The target was a thioredoxin from Flavobacteriaceae: MKKILFILLFTVFTSINGIAQGLTWHTNMDEAFDIAAKEEKPLMLFFTGSDWCGWCIKLQNEVFKTADFKKWAKDNVVLVELDYPKRTPQAQELKTQNYELQRMFNVRGYPTVFFANPQNMAEGKKNLNSLGSTGFVRGGAEKWLAVANNIIKK

The starting design was an 88-residue minibinder: QLRLRFDGSDFTIIADIRRKDDDLYFNFKVYADGDFDEDIAFEYFQALERIAARIAKELNKPGIINYAYIDKNNGETLLQWAKFRDPQ

The two are predicted to dock like this:
């Protein structure tokens, strides 16, 4: 009886922690592209500065860390973090990839979130068809997701 | 530390420049009348960015530049974003 009670309490505790489990944020664009193409989902490209950008941190805390966003993202997009750190070491291949993507999407500042459809082209060439972009939106997850849904419905 | 105000016929610019830890912080707010025009807003921000770059270079300090474009009539923030500026 007592052992069964402790097992039930442990199971409930682990289930609660499992519900809080985070999403997968890809950092490799080529891998994220292939997943998005296979799952027939748009990519969500999050251009950020993890160690200097206050607005980026605010967007993460008010939107991306919420349960509503996590549920929505799992069903609707493939997440890609494109980080531009200034004080934290970054592997050169990630730095090069992220710089090329910043140029491709003409990113003017941070945060910027682009939604794009993956498109496989002839001879193995890969293309990203932009659906639109957004940045920081006041009003928390509800307001931000309303904007994001309008972009990806196209 | 330093706050400047520039008034035009159709806009007001508030520039707040301060030092915190090892970084410079540039908070640039543009309050504008009339219809929002994103391209005009970015022209203001480009000019302000050049000023921030000069200051960061002269002080040999990295800068974090925060921009806000605000509707003068209702106080609504229409754009807000940030850049990191190396002192070079």
């Amino acid at each position: 009886m007592k052992k069964i009670l402790f097992i039930l309490l442990f199971t409930v505790f682990t289930s609660i922690n499992g519900i809080a489990q985070g999403l997968t944020w890809h950092t490799n664009m080529d891998e994220a592209f292939d997943i998005a193409a296979k799952e027939e989902k748009p990519l969500m490209l999050f251009f950020t500065g993890s160690d200097w950008c206050g607005w980026c941190i605010k967007l993460q805390n008010e939107v991306f860390k919420t349960a509503d966003f996590k549920k929505w993202a799992k069903d609707n997009v493939v997440l890609v973090e494109l980080d531009y750190p200034k004080r934290t070491p970054q592997a050169q291949e990630l730095k090069t990839q992220n710089y090329e993507l910043q140029r491709m999407f003409n990113v003017r500042g941070y945060p910027t979130v682009f939604f794009a459809n993956p498109q496989n082209m002839a001879e193995g060439k890969k293309n990203l068809n932009s659906l639109g972009s957004t940045g920081f939106v006041r009003g928390g997850a509800e307001k931000w997701l309303a904007v994001a849904n309008n972009i990806i419905k196209k | 530390q330093l706050r400047l105000r520039f008034d035009g016929s159709d806009f007001t610019i508030i520039a707040d420049i301060r030092r915190k830890d090892d970084d410079l912080y540039f908070n640039f707010k543009v309050y504008a009348d009339g219809d929002f025009d994103e391209d005009i807003a970015f022209e203001y921000f480009q000019a302000l960015e050049r000023i921030a770059a000069r200051i960061a270079k002269e002080l040999n300090k990295p800068g974090i530049i925060n921009y806000a474009y605000i509707d003068k009539n209702n106080g609504e923030t229409l754009l807000q974003w940030a850049k990191f500026r190396d002192p070079q």

The site was mostly loops, including the target's W52, K86, R87, R108 to P111 and F136, with G54 and W55 in a helix. The binder met it mainly through strand 5, where Q80 lay against the target's W55 and F136, W81 against R108 and G109, and F84 against W52 and K86, while A82 made a backbone-to-backbone hydrogen bond with Y110. From elsewhere in the binder, I64 touched W52, F42 touched R108, and D23 formed a salt bridge with R87. All structures and binding outcomes here were computed, and none came from an experiment.

The first mutant, I64M, was expected to reduce affinity sharply relative to the starting design. On binder strand 4, I64 had rested against the target's W52, but with methionine the model found no reliable bound arrangement. A stiff, branched side chain may have supported the strand and the tryptophan better than a flexible one.

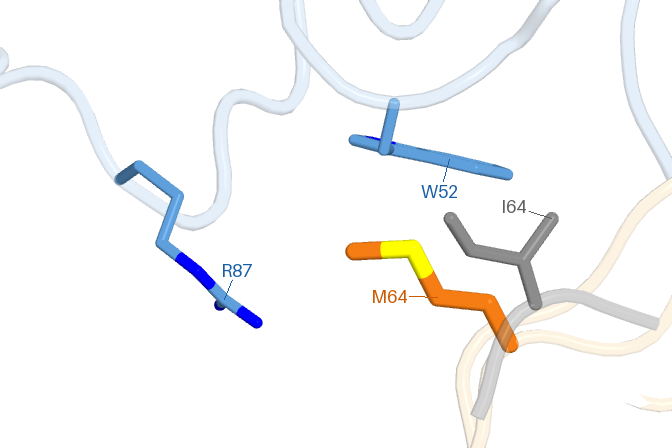
I64M near the target's W52 and R87, with the old side chain in gray, the new one in orange and target residues in blue. The close-ups each come from a single predicted structure, whose polar contacts are dashed; a bond that most other predictions lack is treated as absent in the text.

With A82L+F84M, computed binding went far down. No dependable complex remained to show the backbone bond to the target's Y110 or the packing on W52 and K86. Leucine may have crowded the closely approaching backbones, or methionine may have been a poor replacement for a flat ring.

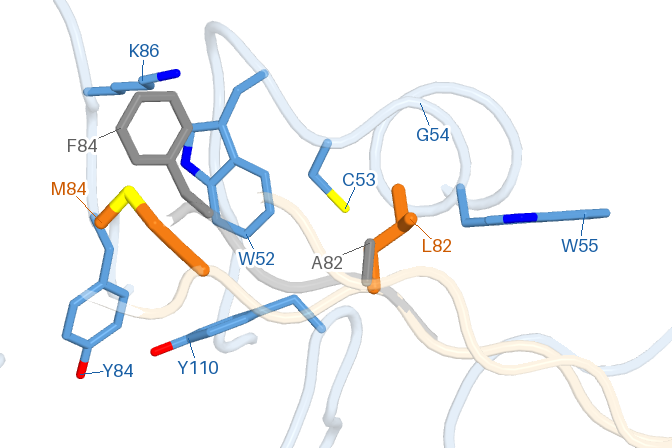
A82L+F84M with the target's W52, C53, G54, W55, Y84, K86 and Y110.

W81L was predicted to stabilize the complex greatly, and it became the best design so far. The tryptophan had covered the target's R108 and G109, whereas leucine kept only the G109 contact. Perhaps the smaller hydrophobic group let strand 5 settle more comfortably against that loop. This design also had a salt bridge from binder D39 to R108.

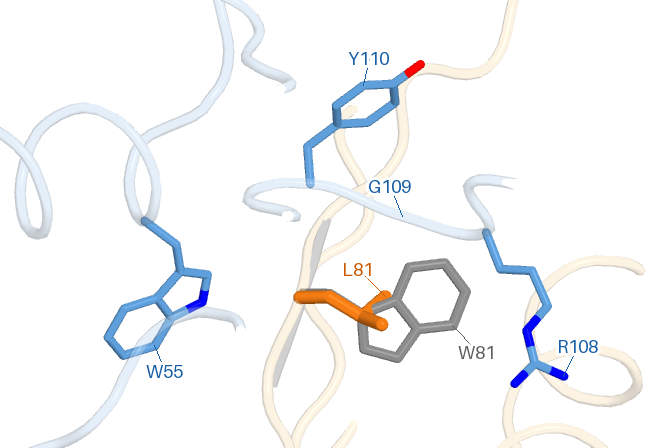
W81L beside the target's W55, R108, G109 and Y110.

On that background, F84A was much less likely to bind, by the model. Removing the ring that had lain on the target's W52 and K86 left no convincing docked structure. A methyl group presumably could not replace its contact with the indole and the lysine's hydrocarbon stem.

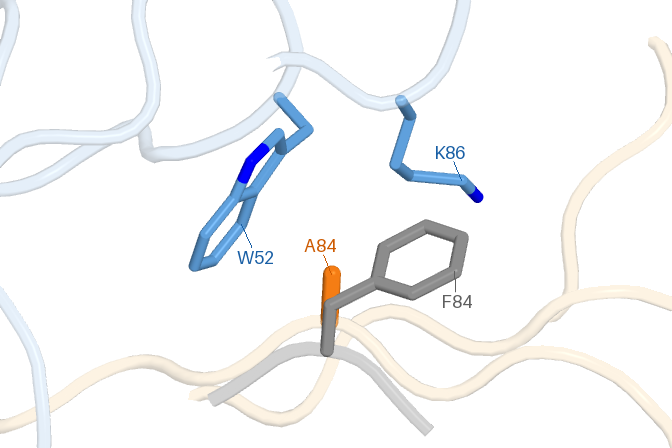
F84A with the target's W52 and K86.

Predicted binding was greatly reduced for F42S+K83R. Binder K83 had only grazed the target's W52, R108 and G109, while the arginine packed against R108 and hydrogen-bonded to its backbone. However, serine at 42, in helix 1, gave up nearly all of the phenylalanine's contact with R108, and the D39 salt bridge disappeared. Those losses may have outweighed the new bond.

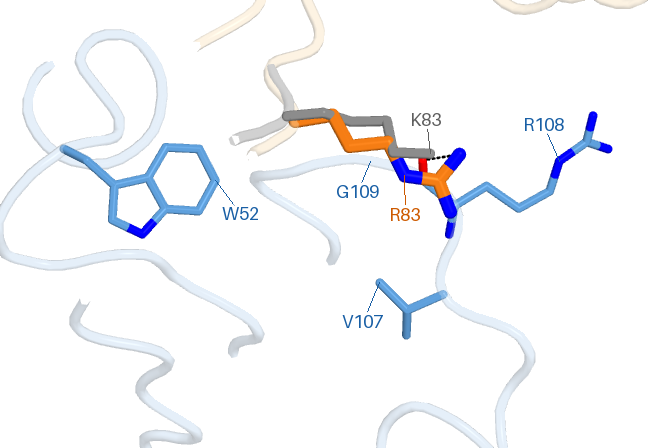
The K83R substitution with the target's W52, V107, R108 and G109.

K83R+F84Y was expected to reduce affinity. This time the arginine rested on the target's G109, and tyrosine kept the phenylalanine's contacts with W52 and K86, but the D39 bridge to R108 was lost. Neither substitution was tested alone, so the cost could have come from the arginine, the added hydroxyl or both.

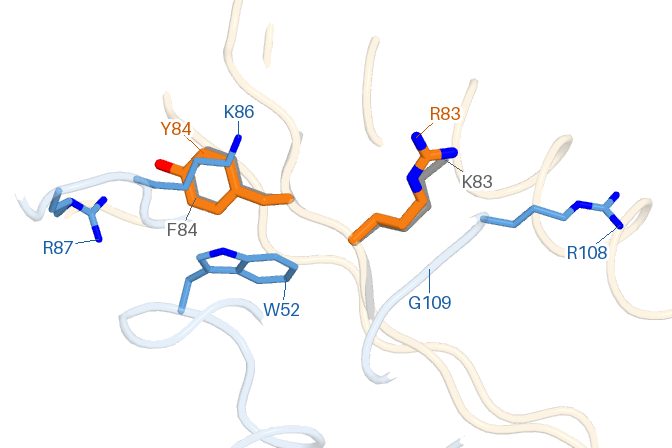
K83R+F84Y among the target's W52, K86, R87, R108 and G109.

The mutant P62E+L81I was predicted to destabilize the complex severely. Binder P62, in a loop, had only brushed the target's R87, and L81 had sat on G109; afterward the binder could not be placed with confidence. Losing proline may have loosened the loop, or isoleucine's branch near the backbone may have fitted poorly.

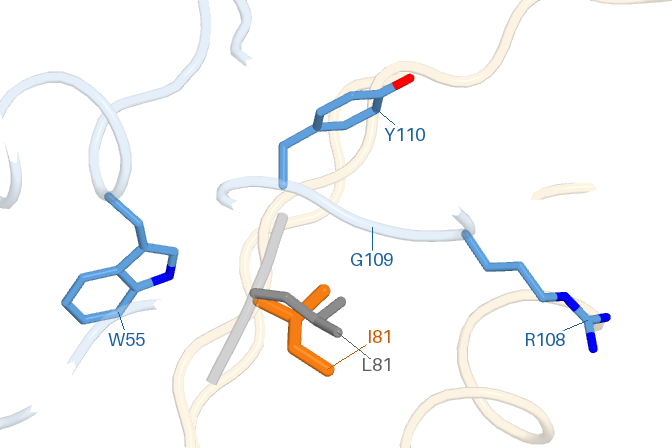
The L81I substitution beside the target's W55, R108, G109 and Y110.

Computed binding fell steeply with Q80R. Like the glutamine, the arginine lay against the target's W55 and F136, but it brought a positive charge close to the target's K58, and the D39 salt bridge was absent. Repulsion was a plausible cause, since the packing partners had not changed.

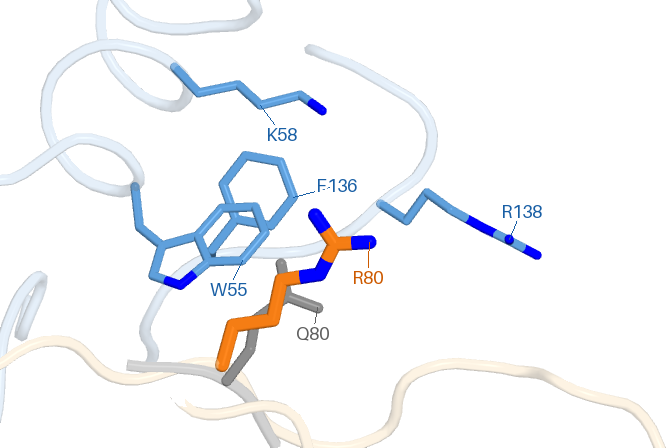
Q80R with the target's W55, K58, F136 and R138.

By the model, D23E+F84S was far less likely to bind, and it gave no trustworthy pose. Glutamate lengthened the strand 3 side chain that had paired with the target's R87, while serine removed the ring from W52 and K86. Given F84A, losing the ring could have been enough, so little could be concluded about D23E.

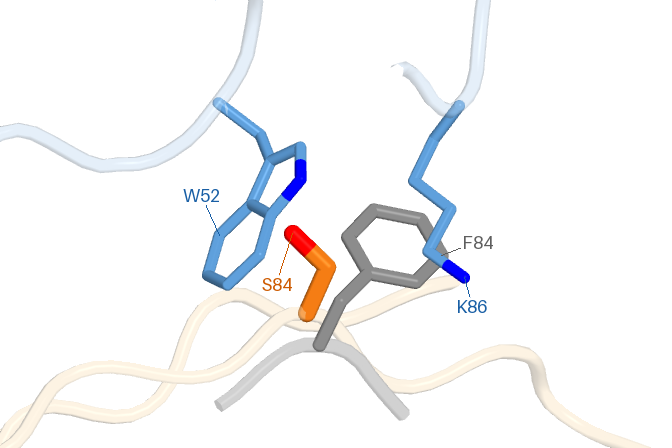
The F84S substitution, laid onto the earlier design's pose, with the target's W52 and K86.

For F42W, predicted binding was reduced. Tryptophan still leaned on the target's R108, but binder D39 lost its bridge to that residue and Q80 lost contact with F136. The larger ring may have nudged the binder enough to disturb other parts of the interface.

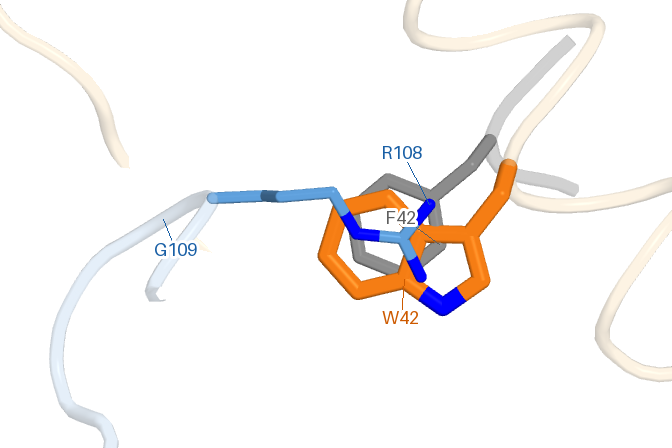
F42W next to the target's R108 and G109.

K83Y was expected to reduce affinity drastically. The lysine had only skimmed the target's W52, R108 and G109, yet tyrosine left the binder without a well-defined placement. Those faint contacts did not explain so large an effect.

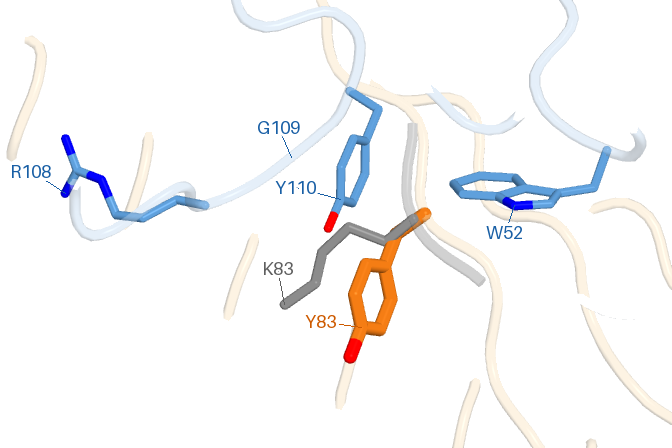
K83Y, laid onto the earlier design's pose, with the target's W52, R108, G109 and Y110.

T77E+A82S was predicted to stabilize the complex and replaced W81L alone as the best design so far. In a binder loop, T77 had hardly reached the target's R138, whereas the longer, negative glutamate formed a salt bridge with it. Serine kept the backbone bond to Y110, added contact with C53 and hydrogen-bonded to the backbone of W55, as a small hydroxyl can do in a tight space. Binder Y67 also gained a backbone hydrogen bond to W55.

Either substitution could have supplied the gain. The D39 bridge to R108 was lost here too, so it was evidently not required for better predicted binding.

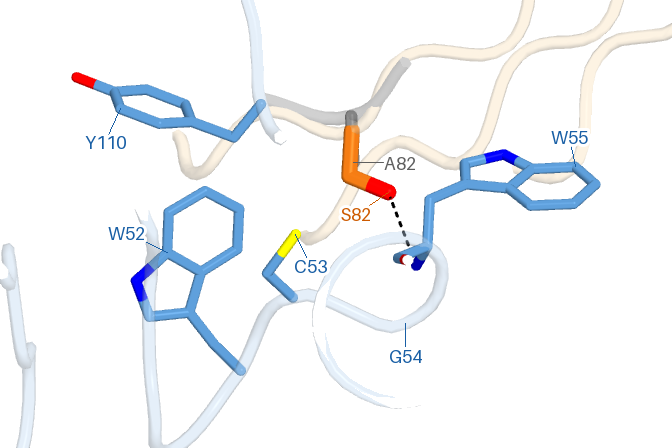
The A82S substitution among the target's W52, C53, G54, W55 and Y110.

From this design, S82Y sent computed binding far down. The serine had fitted against the target's C53, W55 and Y110, but tyrosine produced no credible complex. The ring was probably too large for the space, which would also fit the earlier mutant containing A82L.

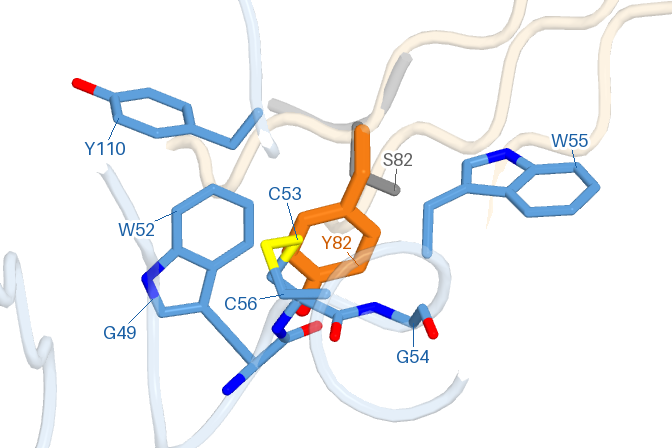
S82Y, laid onto the earlier design's pose, with the target's G49, W52, C53, G54, W55, C56 and Y110.

S9K+F84W was expected to enhance affinity, and both substitutions were carried into the best design so far. Binder position 9, in a loop, made no consistent target contact as either serine or lysine. Tryptophan at 84 met the target's W52 and K86 as phenylalanine had, but offered a broader aromatic face. That made F84W the likelier contributor, although an indirect effect of S9K could not be excluded.

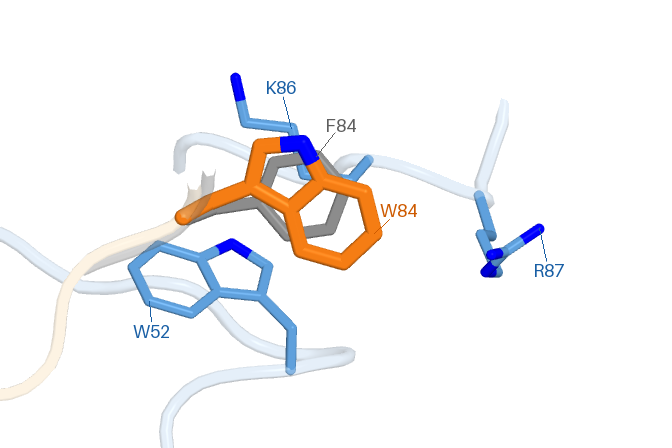
The F84W substitution with the target's W52, K86 and R87.

Y67E+L81S was predicted to destabilize the complex heavily. Y67 on strand 4 had made the backbone bond to the target's W55, and L81 had covered G109; the mutant had no reliable binding pose. Both substitutions replaced largely hydrophobic side chains with smaller polar ones, which may have weakened the interface or the binder's own sheet.

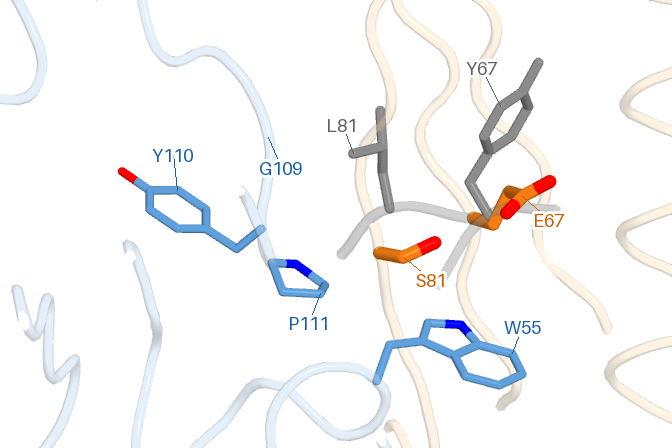
Y67E+L81S near the target's W55, G109, Y110 and P111.

The best design overall carried S9K+T77E+W81L+A82S+F84W, with a confidently modelled interface and predicted binding far above that of the start: QLRLRFDGKDFTIIADIRRKDDDLYFNFKVYADGDFDEDIAFEYFQALERIAARIAKELNKPGIINYAYIDKNNGEELLQLSKWRDPQ

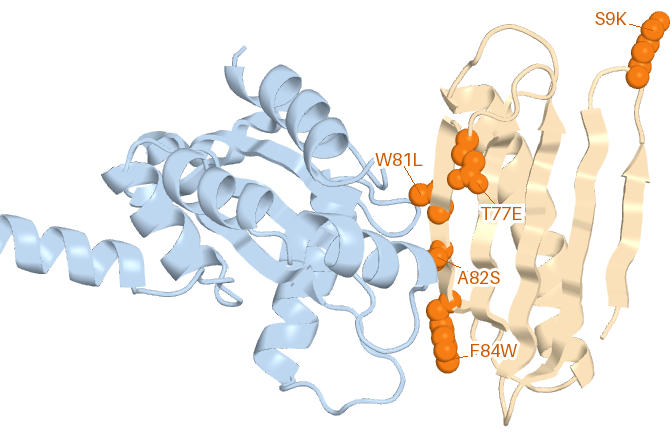
The whole final complex, with the target in pale blue, the binder in pale orange and side chains that differ from the start as orange spheres.

For this target, the predictions favored an interface carried by binder strand 5. They preferred neutral glutamine at 80 against the target's W55 and F136, and leucine at 81 over G109, the only gain traced to a single substitution. Position 82 suited a small residue that preserved the backbone bond to Y110, with serine also reaching W55. Position 84 suited a large aromatic ring against W52 and K86, tryptophan in the best design. Around the strand, that design kept the binder's I64 against W52, F42 against R108 and Y67 by W55, with the acidic D23 and E77 paired to the target's R87 and R138.

The predictions argued against a positive charge at 80, bulk at 82, small side chains at 84, methionine at 64, tryptophan at 42 or 81, and tyrosine in place of K83. Substitutions seen only in pairs, including K83R, L81I and L81S, warranted caution but were never judged on their own.